Researcher: The target is the addiction module toxin RelE from Campylobacterales, possibly one domain of it: MPFKIQYYPEVFEDLEALSDDEFLEVDAYIEKLKVNPFLVSLPLENLGDNLLSECRKIYIANATIRMVIRVKNNEIQIVELIAVGPRAGGIVYDEAYRRLVDSGIGL

The starting binder is a nanobody, numbered sequentially along its chain: EVQLVESGGGLVQPGGSLRLSCAASGFTISSYFMSWVRQAPGKGLEWVSYIRSKSGRTNYADSVKGRFTISRDNSKNTLYLQMNSLRAEDTASYYCARRDPTTGDSDVWGQGTLVTVSS

Structure prediction before any mutation:
């Protein structure tokens, strides 16, 4: 059974900001995520932050861009796309964390 | 009611040109990522091109890059695909599609317009 993809609301603008080649690569990975997210992503390791520790990452554009996802595989199979953006300075992870904190409030 | 209606397909010789149109109703095309997708006889769907919502930046499959141009006219709420230097392998039904901004899937499709490239 394929996974459904759900974007966090801010991801629409994340995708808008990508270069042409970055977007094509992200889009190709989104299709792979529908089949098996565990084959194409890596777990985020111990940052001392429990919210991010449930997430996974995908390297884009020679590791300059990251996709941050969370896989829910309980009653239905969902991949939540949380953030896409520059890895430099941890920007994408800071945004992912903020969005996870806000998700119980802001839909 | 949300609809996409393609037109402009037909029979053309190799090396020829066609312009496909996709008229949208019930939504504003500049608020969505819009795409062209094609299906050759007996084959699966192949993504051709898209145009982003706000920036209007465009992307193309390698098979059509340099020959096809996606564009839009927001005042007419219409998406276009200019196809130049057509080849036999471009023969397909061409569909325009709207991307759902919460899933990335194409949630609205036209019924397609047939392009046949033959001598």
């Amino acid at each position: 059974m394929p996974f459904k993809i759900q974007y966090y609301p801010e991801v629409f603008e994340d995708l808008e900001a990508l270069s042409d080649d970055e977007f094509l690569e992200v889009d190709a990975y989104i299709e792979k995520l529908k089949v098996n997210p565990f084959l194409v992503s890596l777990p985020l390791e111990n940052l001392g932050d429990n919210l991010l520790s449930e997430c996974r990452k995908i390297y884009i554009a020679n590791a300059t861009i990251r996709m941050v996802i969370r896989v829910k595989n309980n009653e239905i199979q969902i991949v939540e796309l949380i953030a896409v953006g520059p890895r430099a300075g941890g920007i994408v992870y800071d945004e992912a964390y903020r969005r996870l904190v806000d998700s119980g409030i802001g839909l | 009611e949300v609809q996409l209606v393609e037109s402009g397909g037909g029979l053309v010789q190799p090396g020829g040109s066609l312009r496909l149109s996709c008229a949208a109703s019930g939504f504003t095309i500049s608020s969505y990522f819009m795409s062209w997708v094609r299906q050759a006889p007996g084959k699966g769907l192949e993504w051709v091109s898209y145009i982003r919502s706000k920036s209007g930046r465009t992307n193309y499959a390698d098979s059509v890059k340099g020959r096809f141009t996606i564009s839009r006219d927001n005042s007419k709420n219409t998406l276009y695909l200019q196809m130049n230097s057509l080849r036999a392998e471009d023969t397909a039904s061409y569909y325009c599609a709207r991307r759902d901004p919460t899933t990335g899937d194409s949630d609205v499709w036209g019924q397609g317009t047939l392009v046949t490239v033959s001598s």

Modeller: The structures and binding effects here are all computed, not measured, and may be mistaken.

Researcher: Is changing the binder's serine 31 to tyrosine likely to harm binding?

Modeller: Yes, it is predicted to be harmful. Ser31, in CDR1, only grazes the target's Phe12, and with tyrosine there the complex has no reliable placement. A large ring may be hard to accommodate, though so faint a contact says little about the cause.

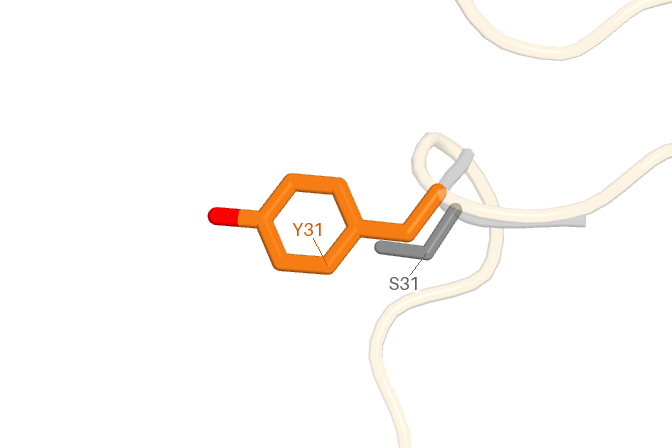
Serine 31 to tyrosine, with the old side chain in gray and the new in orange; target residues, blue in these close-ups, are too distant to appear here. Only one of the repeated predictions is pictured each time, with dashes for its possible hydrogen bonds; the description keeps to bonds found in a majority of the models.

Researcher: How does a mutant with phenylalanine 33 to valine stack up against the parent sequence?

Modeller: It falls behind in predicted binding. The CDR1 ring of Phe33 rests against the target's helical residues Phe12, Leu15, Glu16 and Phe23, and the mutant finds no convincing binding position. Valine is also hydrophobic, but probably too short to cover that patch.

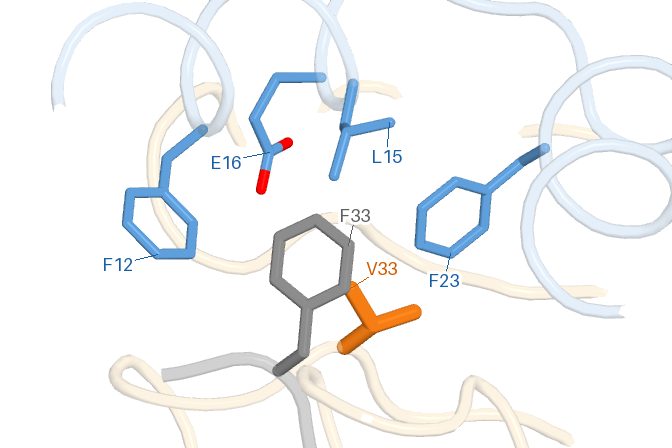
Phenylalanine 33 to valine, with the target's Phe12, Leu15, Glu16 and Phe23.

Researcher: Which way does affinity move with serine 53 to aspartate?

Modeller: Downward, by prediction. Ser53 in CDR2 lies against the target's Phe12 and hydrogen bonds to its Glu16. The mutant's placement is uncertain, but aspartate would put a negative charge beside that glutamate, so repulsion is a plausible cause.

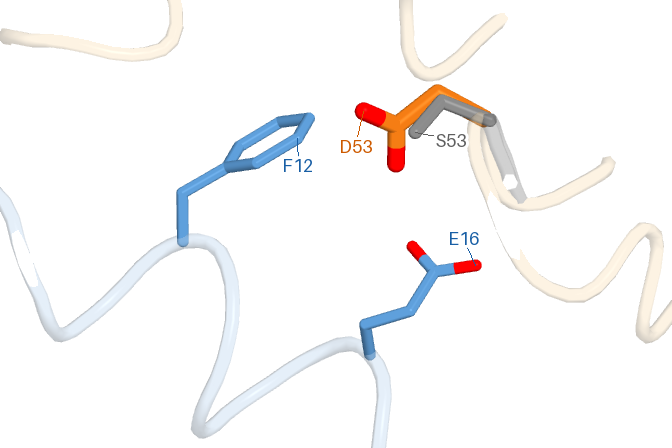
Serine 53 to aspartate, laid onto the earlier design's pose, with the target's Phe12 and Glu16.

Researcher: How would threonine 58 to proline alter engagement with the target?

Modeller: Modelled engagement is essentially unchanged. Either residue at this CDR2 position just brushes the target's Asp20, so there seems to be little to gain or lose. The parent sequence keeps threonine.

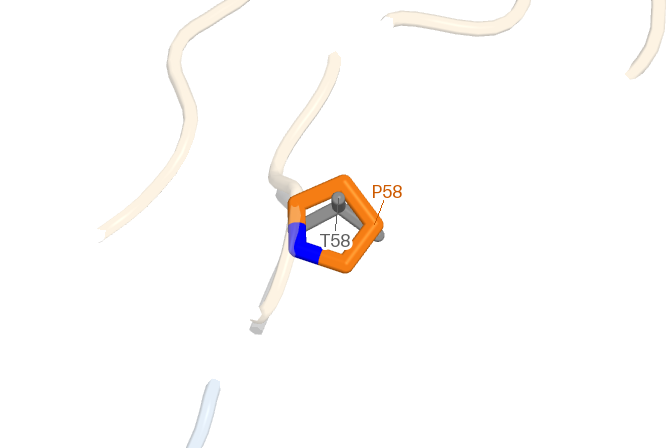
Threonine 58 to proline, with no target residue near enough to draw.

Researcher: Up, down or flat: binding after phenylalanine 33 to tryptophan together with aspartate 100 to serine?

Modeller: Sharply up in the prediction, and this mutant becomes the parent sequence. Trp33 keeps the packing against the target's Phe12, Glu16 and Phe23, loses that against Leu15, and adds a hydrogen bond to Glu16, which the indole NH can donate and phenylalanine cannot. In CDR3, Asp100 has no lasting contact, while Ser100 lightly meets the target's Tyr7.

Elsewhere, the binder's Tyr50 gains a hydrogen bond to the target's Asp20. The binder's Trp47 leaves Leu24, its Arg52 leaves Phe23, and its Asn59 loses a bond to the Asp20 backbone. The new donor may help, as may shedding a negative charge near an acidic surface, but neither change can be credited alone.

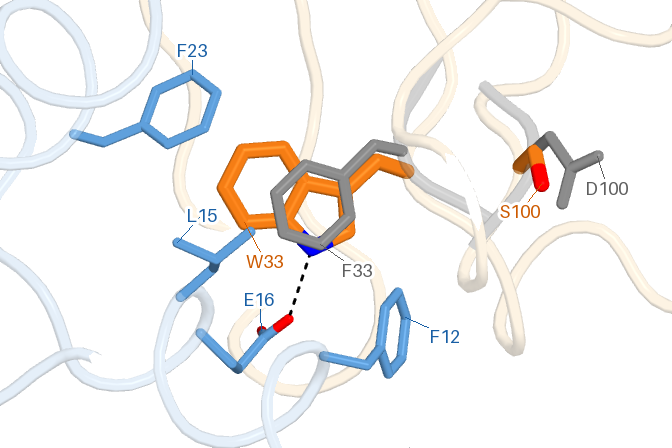
Phenylalanine 33 to tryptophan and aspartate 100 to serine, with the target's Phe12, Leu15, Glu16 and Phe23.

Researcher: Would a mutant with tyrosine 50 to aspartate be preferred over the parent sequence?

Modeller: No, the parent sequence is expected to bind far better. Tyr50 in CDR2 hydrogen bonds to the target's Asp20 and leans on Phe23, whereas the mutant has no dependable fit. Aspartate likely fails twice, removing a hydrophobic surface and bringing like charge toward Asp20.

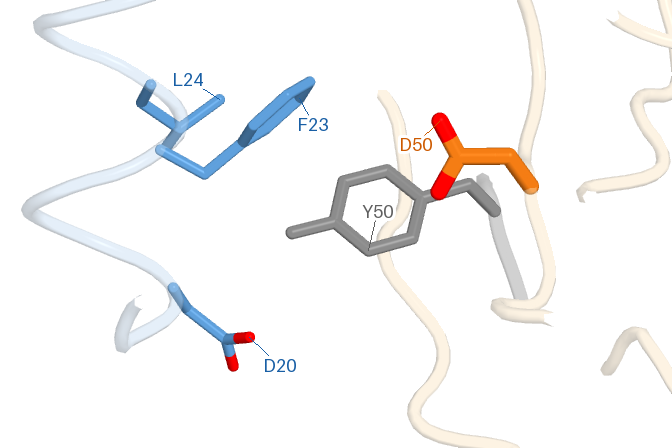
Tyrosine 50 to aspartate, with the target's Asp20, Phe23 and Leu24.

Researcher: Is proline 101 to arginine likely to hurt binding?

Modeller: No, it is predicted to help, and Arg101 joins the parent sequence. Both residues at this CDR3 position sit against the target's Phe12, so the contacts don't explain the gain. Positive charge may suit a helix carrying Glu13 and Glu16, but no new salt bridge appears.

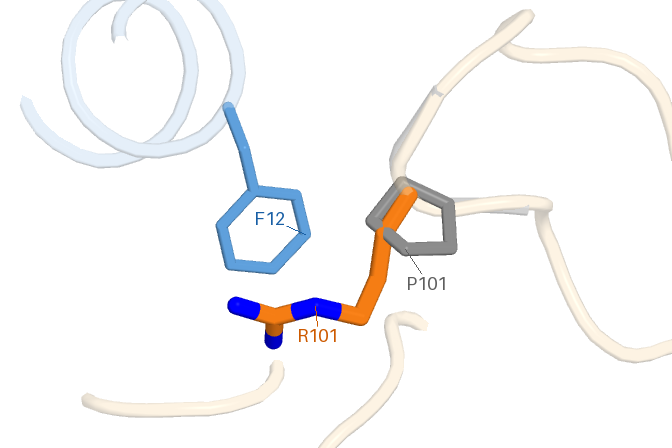
Proline 101 to arginine, with the target's Phe12.

Researcher: Where does serine 31 to aspartate stand against the parent sequence?

Modeller: Roughly level in computed binding, so serine stays. Aspartate skims the target's Phe12 just as serine does. Taken with the tyrosine mutant, this suggests that size matters more than charge at this edge of the interface.

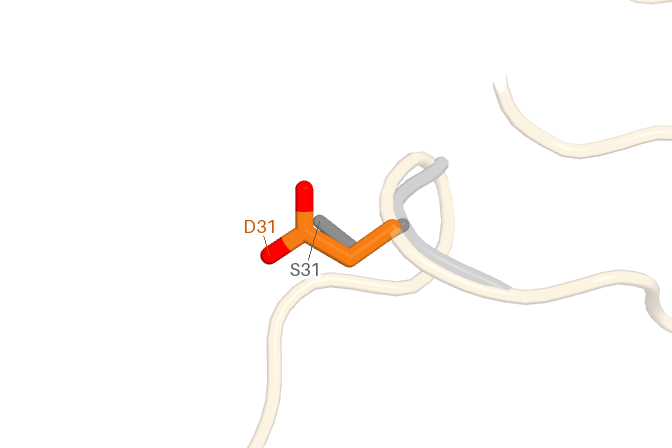
Serine 31 to aspartate, with no target residue close enough to show.

Researcher: In which direction does affinity go with tyrosine 50 to phenylalanine plus serine 55 to threonine?

Modeller: Predicted affinity stays about where it is, and neither change is kept. Lacking the hydroxyl, Phe50 gives up the bond to the target's Asp20, but it holds Phe23 and reaches Leu24. In CDR2, Ser55 hardly meets the target's Glu16, while Thr55 packs against it and hydrogen bonds through both backbone and side chain.

Meanwhile the binder's Trp33 loses its packing on Glu16, its Ser53 loses a bond to that residue, and its Arg57 loses one to the target's Leu18 backbone. The gains and losses may simply cancel.

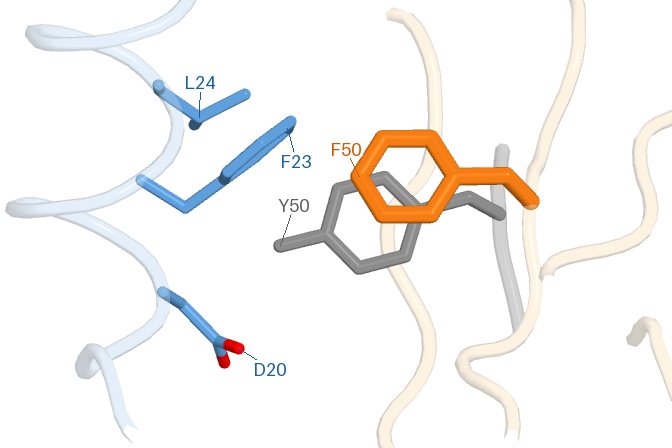
Tyrosine 50 to phenylalanine, with the target's Asp20, Phe23 and Leu24.

Researcher: What do arginine 52 to serine and threonine 58 to histidine do to engagement?

Modeller: Together they greatly weaken it in the model, leaving no trustworthy arrangement of the complex. Arg52 in CDR2 hydrogen bonds to the target's backbone at Leu15, Glu16, Leu18 and Ser19, where a helix runs into a loop, and forms a salt bridge with Asp20. Serine has neither the reach nor the charge for that. Since Thr58 only brushes Asp20, losing arginine is the likelier cause, though the pair doesn't isolate it.

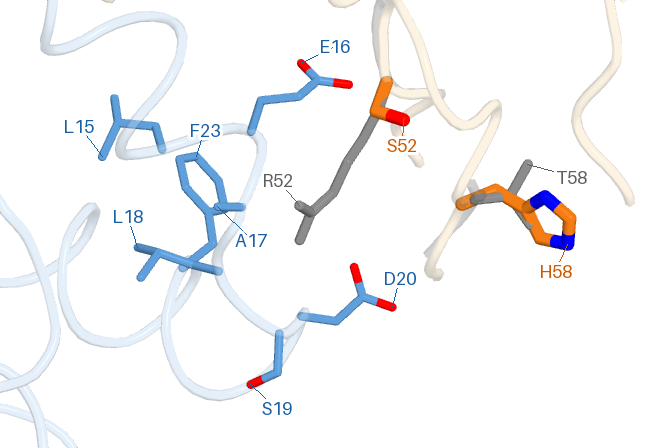
Arginine 52 to serine and threonine 58 to histidine, laid onto the earlier design's pose, with the target's Leu15 through Asp20 and Phe23.

Researcher: Is binding up, down or flat after isoleucine 29 to valine?

Modeller: Flat, as predicted binding goes, and isoleucine stays. Neither residue at this CDR1 position makes steady contact with the target, so trimming a methyl group presumably goes unnoticed.

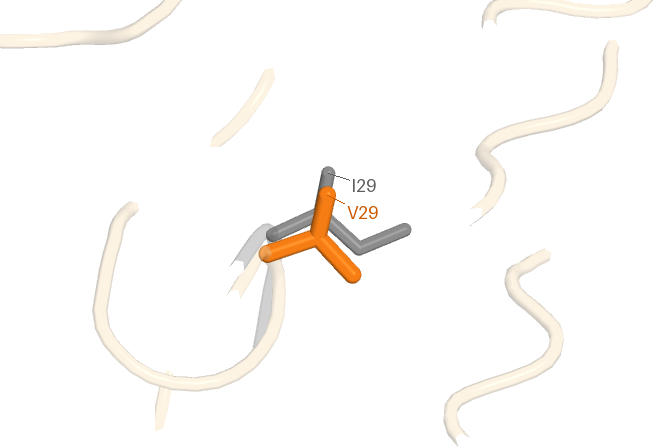
Isoleucine 29 to valine, with no target residue within drawing distance.

Researcher: Would threonine 103 to phenylalanine be favored over the parent sequence?

Modeller: No, the parent sequence binds much better in the prediction. Thr103 in CDR3 lies lightly along the target's strand at Ile5, Gln6 and Tyr7, whereas Phe103 presses on Gln6 alone. The neighboring binder residue, Thr102, pairs backbone to backbone with Tyr7 in the starting design, and a bulky ring might strain that close approach.

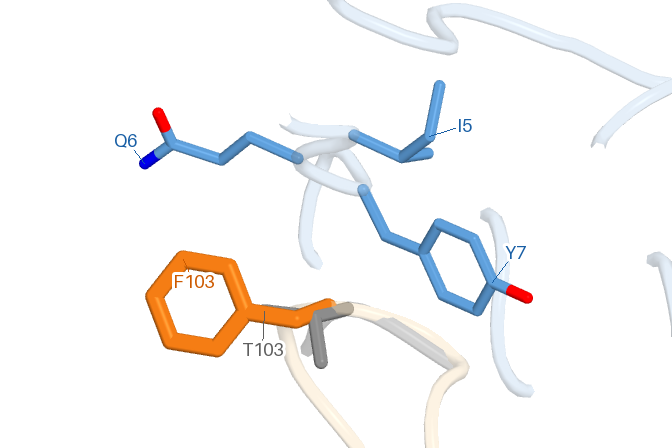
Threonine 103 to phenylalanine, with the target's Ile5, Gln6 and Tyr7.

Researcher: Should we expect glycine 104 to leucine to be harmful?

Modeller: Yes, it is predicted to be very harmful. Gly104 makes only glancing contact with the target's Tyr7, yet the mutant cannot be placed with confidence. Glycine needs almost no room and allows unusual backbone angles, so leucine may crowd the target or distort CDR3.

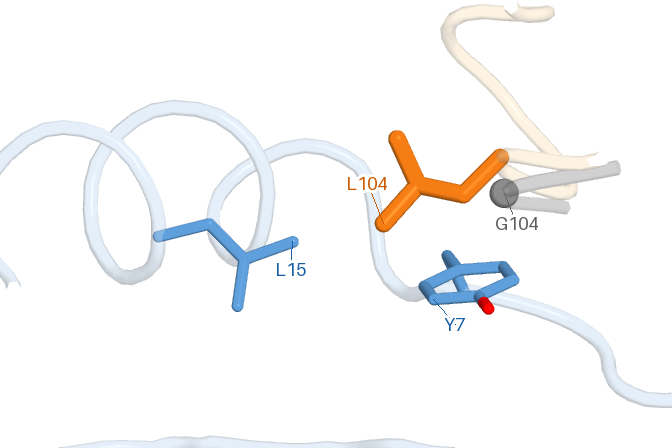
Glycine 104 to leucine, with the target's Tyr7 and Leu15.

Researcher: How does threonine 58 to isoleucine, combined with glycine 104 to leucine, compare with the parent sequence?

Modeller: It is far behind in modelled binding, again without a credible fit. The original residues only skim the target, Thr58 at Asp20 and Gly104 at Tyr7. Leu104 alone gives a similarly large drop, so all we learn about Ile58 is that it offers no rescue.

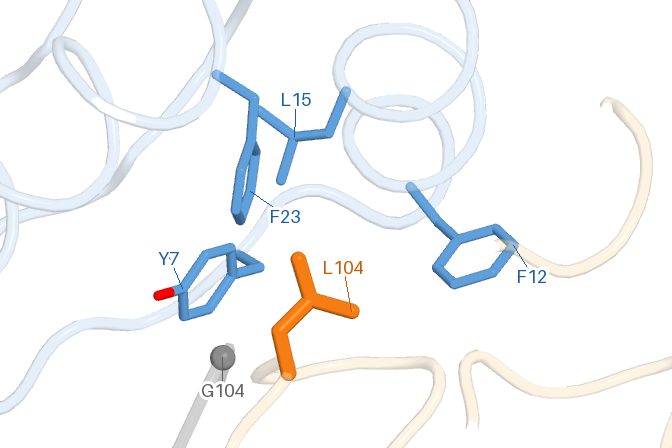
Glycine 104 to leucine, with the target's Tyr7, Phe12, Leu15 and Phe23.

Researcher: Where does affinity head with arginine 52 to glutamate and serine 53 to leucine?

Modeller: Predicted affinity heads downward. Glu52 loses arginine's bonds to the target's backbone and its salt bridge with Asp20, and sits against the like-charged Glu16. Leu53 trades serine's side-chain bond to Glu16 for one from its backbone, and packs against the target's Phe12, Glu13 and Glu16.

The rest of the interface shifts too. The binder's Arg57 bonds to the Glu16 backbone and its Arg101 packs and bonds at the target's Pro9, while its Tyr50 lets go of Asp20 and Phe23 and its Asn59 comes off Asp20. The charge reversal is the natural suspect, but leucine's share is unknown.

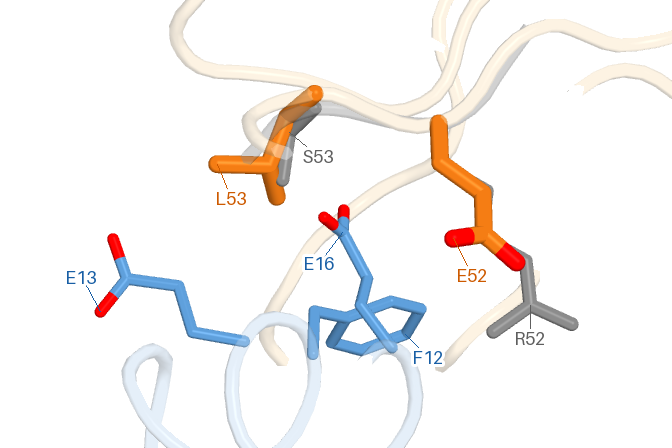
Arginine 52 to glutamate and serine 53 to leucine, with the old binder laid onto the new pose and the target's Phe12, Glu13 and Glu16.

Researcher: How would threonine 103 to tyrosine affect engagement?

Modeller: It weakens computed engagement, though less severely than phenylalanine. Tyr103 keeps faint contact with the target's Ile5 and Tyr7 and loses threonine's touch on Gln6. That small difference hardly explains the drop, but both aromatic mutants suggest that a large ring is a poor match beside this strand.

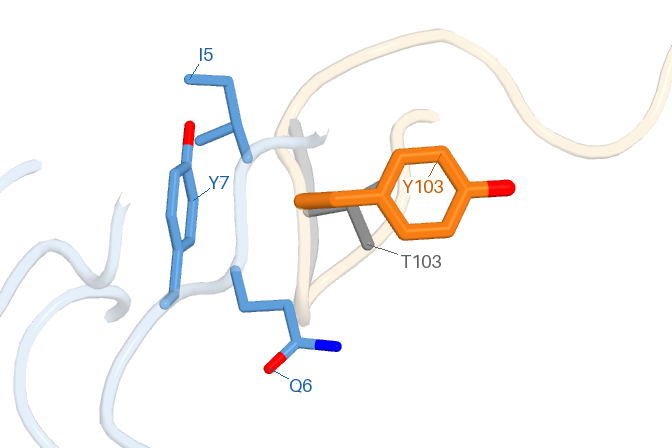
Threonine 103 to tyrosine, with the target's Ile5, Gln6 and Tyr7.

Researcher: Up, down or flat for binding with tyrosine 50 to leucine?

Modeller: Up, according to the prediction, and the change is carried forward. Leu50 stays against the target's Phe23 but cannot hydrogen bond to Asp20. The binder's Arg52 regains Phe23, and its Asn59 swaps packing on Asp20 for a bond to that residue's backbone and packing on Leu24. The binder's Trp33 loses packing on Glu16, and its Arg57 loses the bond to the Leu18 backbone.

Across the mutants at position 50, hydrophobic contact with Phe23 seems to matter more than the hydroxyl, and the smaller leucine may let its neighbors settle closer.

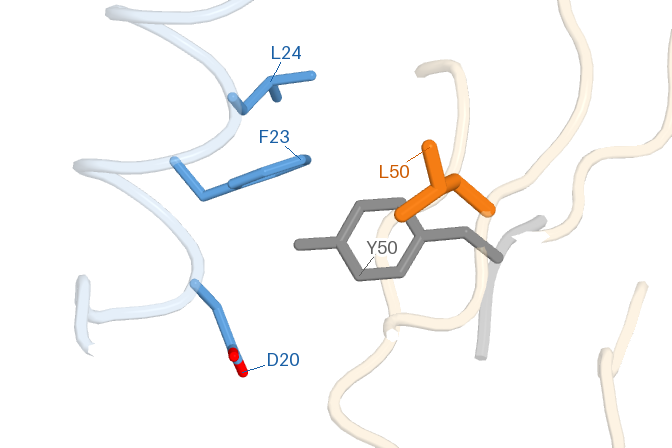
Tyrosine 50 to leucine, with the target's Asp20, Phe23 and Leu24.

Researcher: Which design comes out best overall?

Modeller: The one carrying Trp33, Leu50, Ser100 and Arg101. It is predicted to bind far better than the start, with a confidently modelled interface, and its sequence is: EVQLVESGGGLVQPGGSLRLSCAASGFTISSYWMSWVRQAPGKGLEWVSLIRSKSGRTNYADSVKGRFTISRDNSKNTLYLQMNSLRAEDTASYYCARRSRTTGDSDVWGQGTLVTVSS

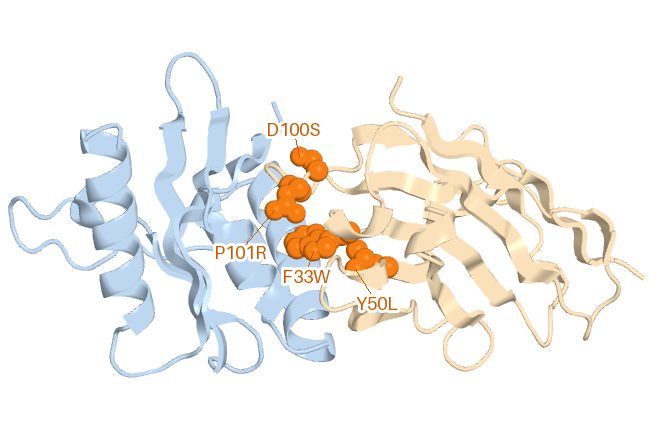
The whole final complex, with the target in pale blue, the binder in pale orange and the side chains that differ from the start as orange spheres.

Researcher: So what does this target want from a binder?

Modeller: The predictions favor hydrophobic cover for its helical face, ringed by hydrogen bond donors and positive charge. Binder position 33 suits a large aromatic, with tryptophan spanning the target's Tyr7, Phe12, Leu15 and Phe23 while bonding to Glu16. Position 50 suits a moderately sized hydrophobic residue against Phe23. The binder's Trp47 and Asn59 cover Leu24, and its Arg101 lies on Phe12.

Arg52 appears to be the binder's polar anchor, holding the target's backbone around Leu15 to Ser19 and pairing with Asp20. Small hydroxyl side chains at binder positions 53 and 55 serve Glu16. The binder's Arg57, Arg99 and Asp105 pair with the target's Asp20, Asp27 and Lys34 respectively, and Thr102 bonds along the strand at Gln6 and Tyr7, though none of these binder residues is tested by a change.

The predictions argue against acidic residues at binder positions 50 and 53, and probably against any replacement of Arg52. They also disfavor shrinking position 33 or adding bulk at 31, 103 and 104, where a light contact need not mean there is room to fill.